# Substitutions in a minibinder against an Amphi-Trp domain-containing protein

Target, an Amphi-Trp domain-containing protein: MSDRVNVPDDRERTQRTITDGFFEREVYLSRQETAAFLRDLADQIEADTNVTVAGSEWEIPFEYREPIEVEIEFTKQRERELEIELEFSEATDAGGSGLSVR

Starting minibinder: GEIELAEINITLFVRDPNGVDLIIEAEITIFYDERYLRVILELFVNHRLANGDDEEEEERIDYDFVRRVTELIRAYAHSVKRLFQRLVDLALQ

Here is the predicted structure of the unmutated complex.
């Protein structure tokens, strides 16, 4: 029989999975990091209707339905800004698991 | 890398317009991005019934109220972020 002594672990391995409530996290990325993020996102969109967006200590798995809302906003007031937004909406299929046969 | 500058936790005990007693919890974390010299906000907000699990009460929750309280917490969190950005800017002068 072996007894284990639990040593407090480094917080680096803790990752919160976010599936409820509200979460907001800002990030600043280089051009190359942004491109890599967009390629990964594009690959996930092409694969199926599940996306997971993650940082080092958090992840957001999300199953969505089409369409994906894409909004493009240009503003020129004090400064010029271009915003590109993607909005994924929850899958709300009334059939759920789809067990009925016709 | 990112350096954690502050953690602020808020717990609110509130009653929504439908008479449901709620606990709304927020976790606000302020980081500093050393590459871009910018302050970063991370915010979690969750709600739960104050009086334990009850499916009928869960269905009565006024989610517009939860959204509005979340928006107020978000506004506060951004004001905290701006304070830290000003402090960092002063330190870099």
């Amino acid at each position: 029989m072996s007894d284990r002594v639990n040593v407090p672990d480094d917080r680096e391995r803790t990752q919160r999975t976010i599936t409820d409530g509200f979460f907001e996290r800002e990030v600043y990325l280089s051009r190359q990091e942004t491109a890599a993020f967009l390629r990964d996102l594009a690959d996930q969109i092409e694969a199926d209707t599940n996306v997971t967006v993650a940082g080092s200590e958090w992840e957001i798995p999300f199953e969505y339905r089409e369409p994906i809302e894409v909004e493009i906003e240009f503003t020129k007031q004090r400064e010029r800004e271009l915003e590109i937004e993607l909005e994924f909406s929850e899958a709300t299929d009334a059939g759920g698991s789809g067990l009925s046969v016709r | 890398g990112e350096i954690e500058l502050a953690e602020i936790n808020i717990t609110l005990f509130v009653r929504d317009p439908n008479g449901v007693d709620l606990i709304i919890e927020a976790e606000i974390t302020i980081f500093y991005d050393e590459r871009y010299l910018r302050v970063i906000l991370e915010l979690f907000v969750n709600h739960r019934l104050a009086n334990g699990d009850d499916e009928e009460e869960e269905e009565r929750i006024d989610y517009d109220f939860v959204r509005r309280v979340t928006e107020l917490i978000r506004a506060y969190a951004h004001s905290v972020k701006r304070l830290f950005q000003r402090l960092v800017d002063l330190a870099l002068q």

Nothing was measured in the lab: all structures were predicted, and each outcome came from a computed assessment of the interface.

## Loops and flanking charges

Trial 1. The predicted interface for I40A, L49P and A75G was far worse than that of the baseline, the starting design. Loop residue Ile40 had rested against target Arg25, Glu26 and Tyr28, while the other two made no steady contact. The variant could not be placed reliably, perhaps because packing was lost or because proline and glycine destabilized the fold.

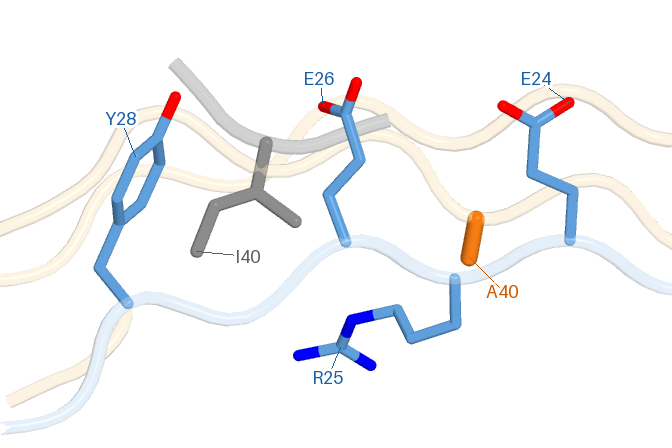
I40A overlaid on the baseline pose, with the old side chain gray, the new one orange and target Arg25, Glu26 and Tyr28 blue. In every panel, a dashed line is a polar contact in that particular model; the text follows the consensus of the predictions, so the two can differ.

Trial 2. For E2K and R35L, predicted binding was lower. In strand 1, Lys2 replaced a salt bridge to target Arg25 with a like-charge pairing, and in the loop, Leu35 lost the bridge to target Glu33. Either could explain the drop.

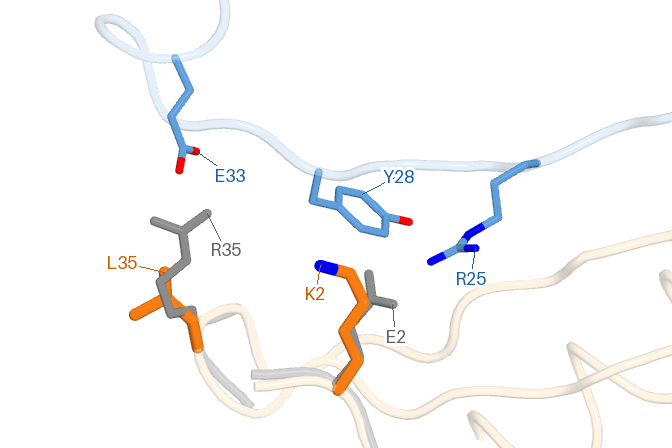
R35L and E2K near target Arg25, Tyr28 and Glu33.

## Strands 2 and 3 and helix 2

Trial 3. Modelled binding under L43P and K81N was severely impaired, leaving no dependable pose. Leu43 in strand 3 had touched target Phe22 and paired with the Glu24 backbone, while Lys81 in helix 2 had bridged to target Glu26. Proline lacks an amide hydrogen and may have disrupted the strand pairing.

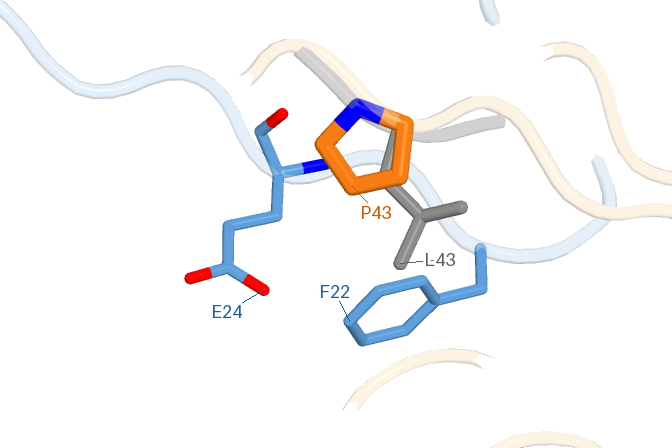
L43P overlaid on the baseline pose, beside target Phe22 and Glu24.

Trial 4. The computed interface for E42D and K81R was much poorer than the baseline's. Glu42 in strand 3 had lain against target Phe23 and formed a salt bridge with Arg25. Both substitutions conserved charge, yet the pose became uncertain, suggesting that side-chain length or shape mattered.

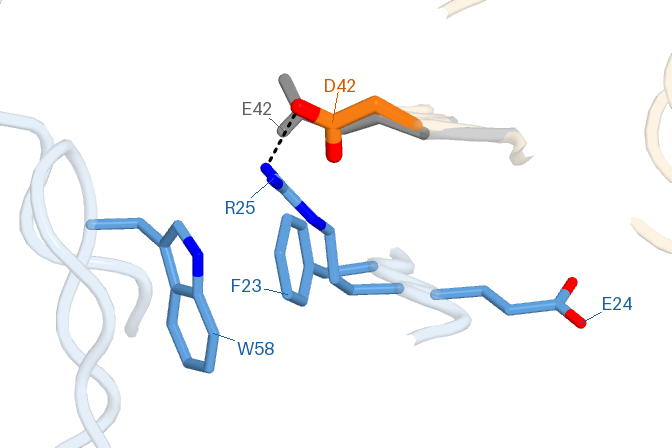
E42D with target Phe23, Glu24 and Arg25.

Trial 5. For E27F, L43V and F44A, expected binding was far lower, with no reliable placement. Glu27 in strand 2 had paired with target Arg16, and Phe44 in strand 3 had covered target Arg16 and Phe23. Removing that charge while shrinking two hydrophobic side chains left the cause unresolved.

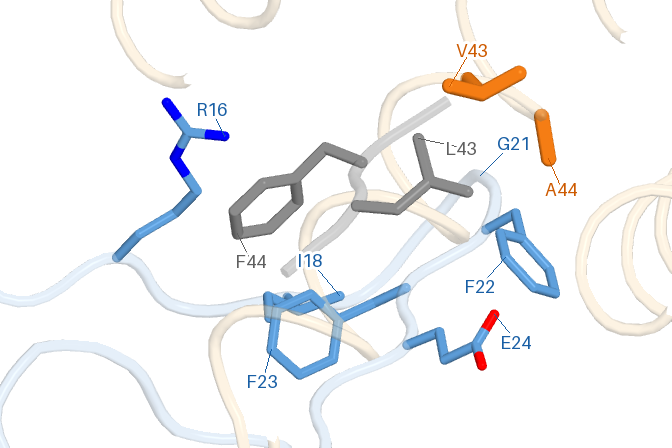
F44A and L43V overlaid on the baseline pose, near target Arg16, Phe22 and Phe23.

Trial 6. Binding under L41W, F44Q and R74G was predicted to be greatly impaired. Leu41 had hydrogen-bonded through its backbone to target Glu26, and Arg74 in helix 2 had met target Phe22 and bridged to Glu24. The new pose was unsettled, possibly because the aromatic and arginine contacts were removed together.

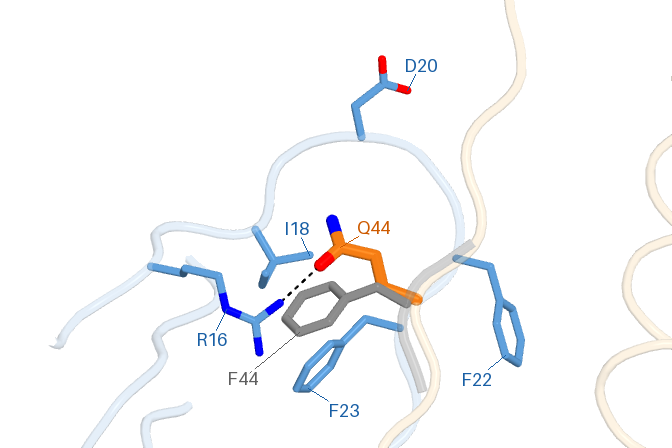
F44Q among target Arg16, Ile18, Phe22 and Phe23.

Trial 7. The modelled interface for F44R and H78R fell far below the baseline's. His78 in helix 2 had hydrogen-bonded to target Glu24. No trustworthy pose emerged, though Arg44 would plausibly have put a positive charge beside target Arg16.

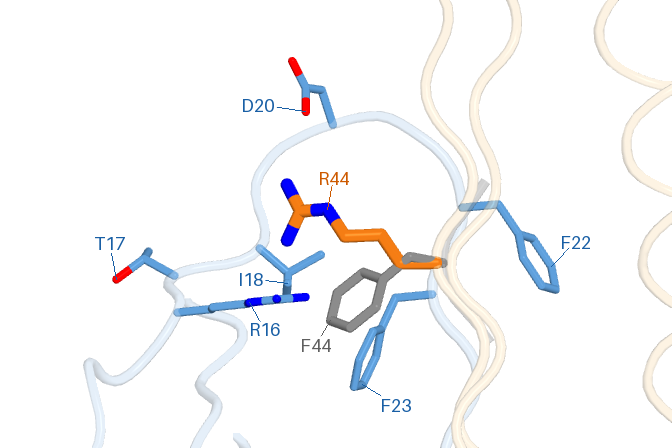
F44R with target Arg16, Asp20 and Phe23.

Trial 8. For V45Y and H78I, computed binding was much lower, and the placement was uncertain. Val45 in strand 3 had held target Phe22 through both backbone pairing and packing. Tyrosine may have crowded that site, and Ile78 could not supply histidine's hydrogen bond.

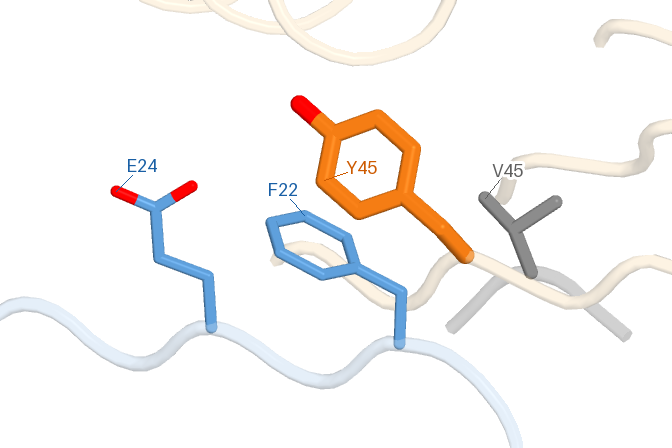
V45Y beside target Phe22 and Glu24.

Trial 9. Predicted binding under R35E, F44N and R74K was badly impaired. These reversed the charge facing target Glu33, removed the ring lying on target Phe23 and shortened the partner of target Glu24. Their effects could not be separated, and no firm pose was found.

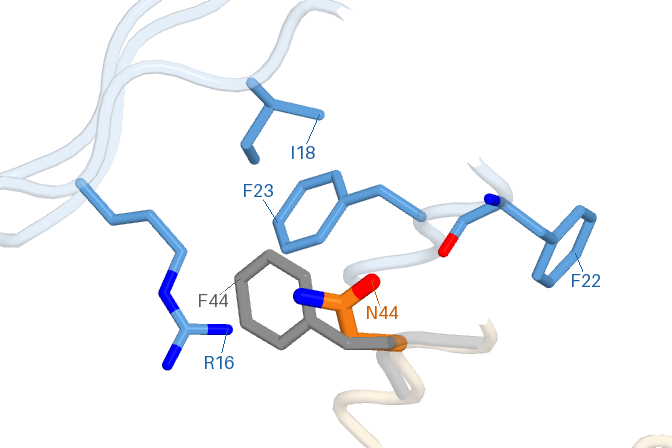
F44N overlaid on the baseline pose, near target Arg16 and Phe23.

Trial 10. The interface for F31D, L41D and N46I was predicted to be far worse than the baseline's, with no settled pose. Phe31 in strand 2 had leaned on target Arg25, while Asn46 had only grazed target Asp20 and Gly21. Losing the ring, or placing Asp41 near target Glu26, may have contributed.

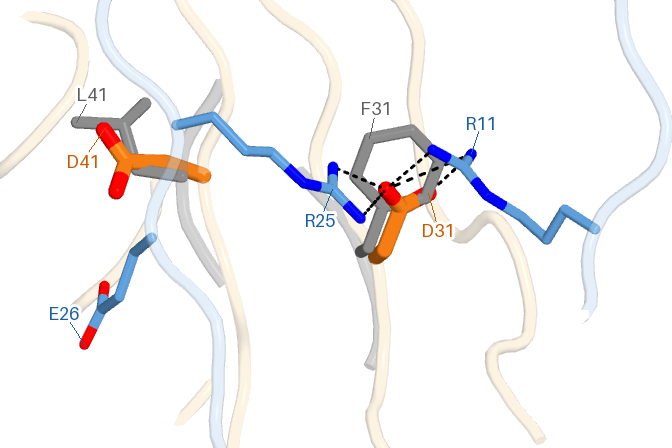
L41D and F31D with target Arg11, Arg25 and Glu26.

Trial 11. For E27Q and L43K, modelled binding was sharply lower. Gln27 removed the charge paired with target Arg16, and Lys43 introduced one where leucine had met target Phe22. Both were plausible costs, but the new contacts could not be established.

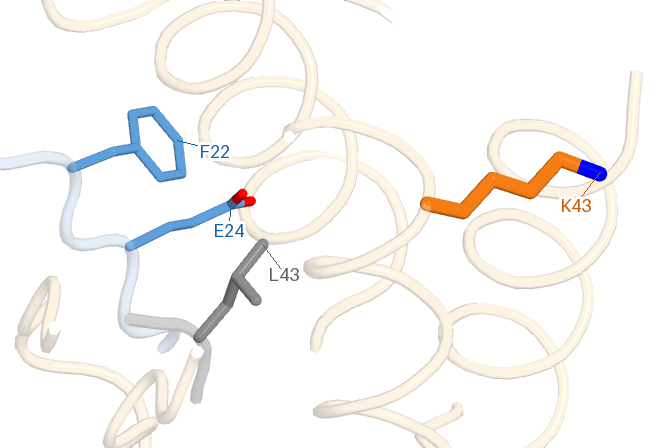
L43K overlaid on the baseline pose, beside target Phe22 and Glu24.

Trial 12. Expected binding under E27R, T70L and K81R was impaired. Arg27 lay against target Arg16, turning a salt bridge into probable repulsion. Leu70 in helix 2 kept threonine's contact with target Phe22, and binder Asn46 gained packing against target Gly21. Arg81 retained the bridge to target Glu26, hinting that E42D had been the larger problem in trial 4.

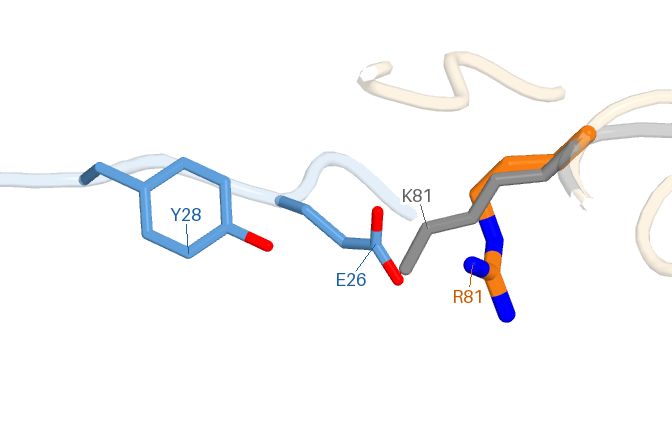
K81R near target Glu26 and Tyr28.

## The loop at target Tyr28 and the strands around target Arg25

Trial 13. The predicted interface for I40P, N46H and L87R was better than the baseline's, and all three were carried forward. Pro40 kept contact with target Glu26 and Tyr28 but left Arg25, while His46 and Arg87 had no steady partners. Proline may have stiffened the loop leading into strand 3, although the contacts alone did not explain the gain.

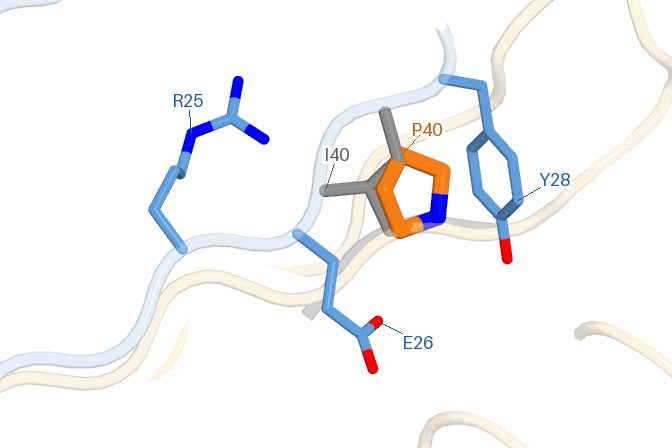
I40P with target Arg25, Glu26 and Tyr28.

Trial 14. For E4R and F31Y, computed binding was higher, and both joined the baseline. Glu4 in strand 1 had lacked a steady partner, whereas Arg4 formed a salt bridge with target Glu57. Tyr31 kept a ring against target Arg25. The new bridge may have outweighed packing lost between binder Phe44 and target Ile18 and between binder Lys81 and target Glu26, but neither substitution was tested alone.

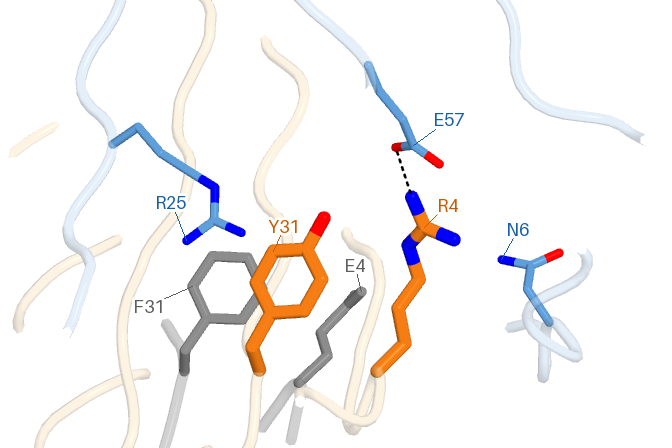
F31Y and E4R near target Asn6, Arg25 and Glu57.

Trial 15. Modelled binding under E42Q, E57L and L72R was impaired. Gln42 still lay against target Phe23 and Arg25 but lost the salt bridge, and binder Phe44 traded contact with target Phe22 for Ile18. Binder helix positions 57 and 72 made no steady target contact before or after, though they could have acted through the fold.

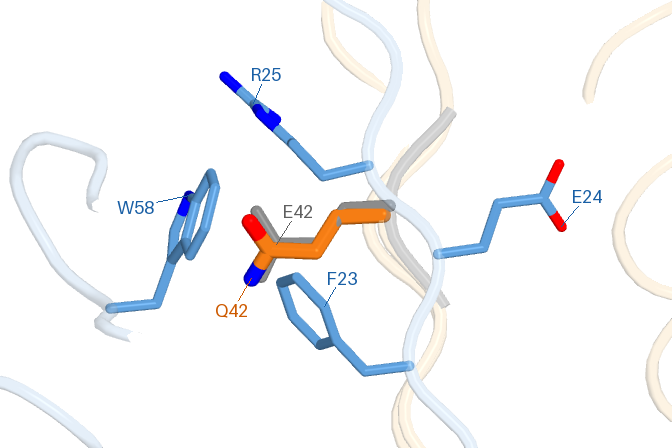
E42Q with target Phe23, Glu24 and Arg25.

Trial 16. The computed interface for N9D, P40N and L43D was far worse than the baseline's. Position 9 stayed out of steady contact, and Asn40 kept the loop's packing. Asp43 retained its backbone bond but lost target Phe22 and brought negative charge close to Glu24, making it the likeliest cause.

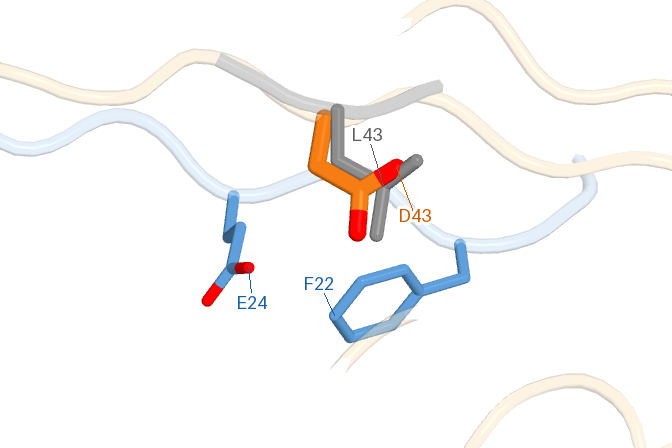
L43D beside target Phe22 and Glu24.

Trial 17. For R35N, V39H and P40Y, predicted binding was far lower. Asn35 lost the bridge to target Glu33, and His39, like valine, only brushed the target. Tyr40 added packing against target Val27 and a hydrogen bond to the Tyr28 backbone, which apparently could not offset the lost bridge or a looser loop.

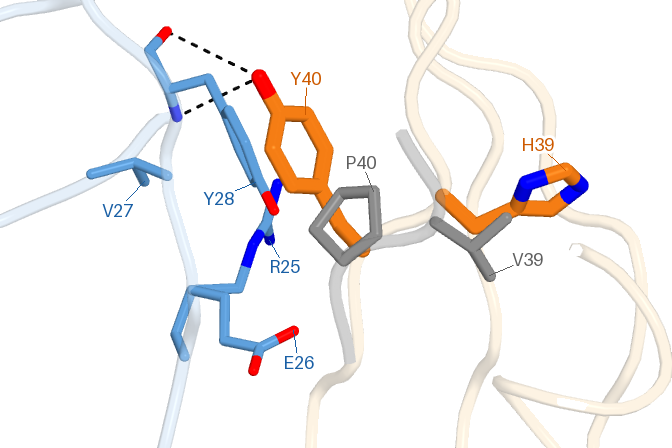
P40Y and V39H along target Glu26, Val27 and Tyr28.

Trial 18. Expected binding under R4E, E7Q and E42S was severely impaired. Glu4 gave up the bridge to target Glu57, and the short Ser42 lost the bridge to target Arg25, only skimming that residue, Phe23 and Glu24. Position 7 had no steady contact either way, so the other two probably accounted for the decline.

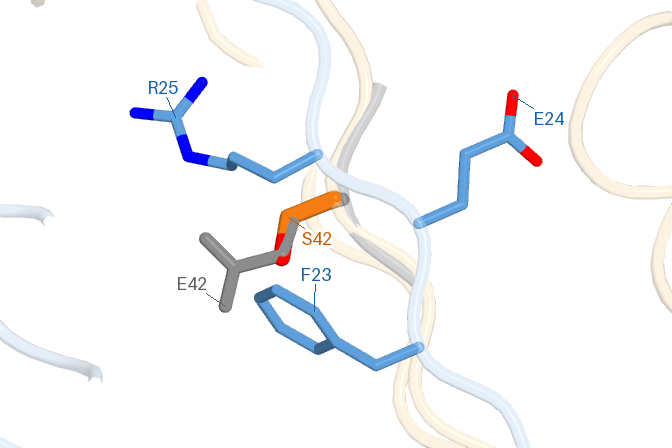
E42S near target Phe23, Glu24 and Arg25.

Trial 19. The predicted interface for E42Q and N51G was about equal to that of the baseline, which stayed unchanged. Loop position 51 had no steady contact before or after. Gln42 kept its packing and this time hydrogen-bonded to target Arg25. This suggested that reach mattered more than charge here, and that the helix substitutions had contributed to the drop in trial 15.

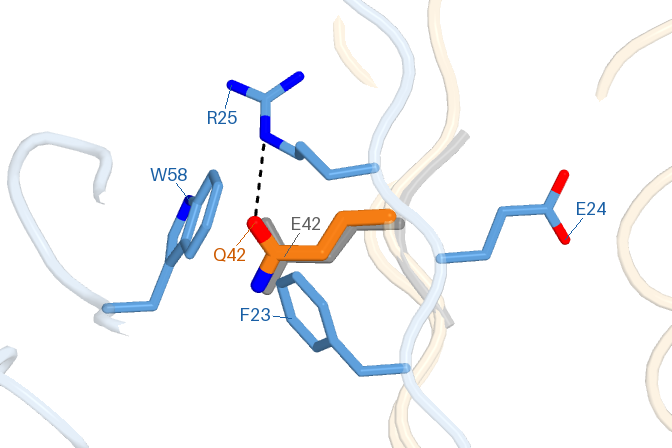
E42Q among target Phe23, Arg25 and Trp58.

## The whole interface

The best design came from trial 14. It carried E4R, F31Y, I40P, N46H and L87R, and its confidently predicted interface ranked far above that of the starting design.

Final minibinder: GEIRLAEINITLFVRDPNGVDLIIEAEITIYYDERYLRVPLELFVHHRLANGDDEEEEERIDYDFVRRVTELIRAYAHSVKRLFQRRVDLALQ

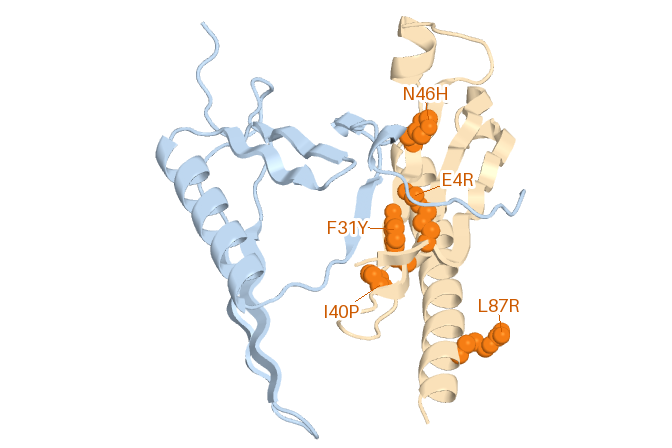
The final complex, with the target pale blue, the binder pale orange and the substituted side chains as orange spheres.

The predictions favored a binder strand whose Leu41, Leu43 and Val45 paired with the backbone of target Glu26, Glu24 and Phe22. Hydrophobic side chains at binder 43 and 45 covered target Phe22, and Phe44 lay across target Arg16, Phe22 and Phe23. The favored designs also had an aromatic ring at 31 and glutamate or glutamine at 42 against target Arg25, with proline at 40 beside target Tyr28.

Around this core, they favored complementary charges: binder Glu2 and Glu27 opposite target Arg25 and Arg16, and binder Arg4, Arg35, Arg74 and Lys81 opposite target Glu57, Glu33, Glu24 and Glu26, respectively.

Because substitutions came in groups, each preference remained an inference. Taken together, the predictions argued against proline or charge at binder 43, replacing Phe44, shortening residue 42, removing Arg35 and setting like charges face to face.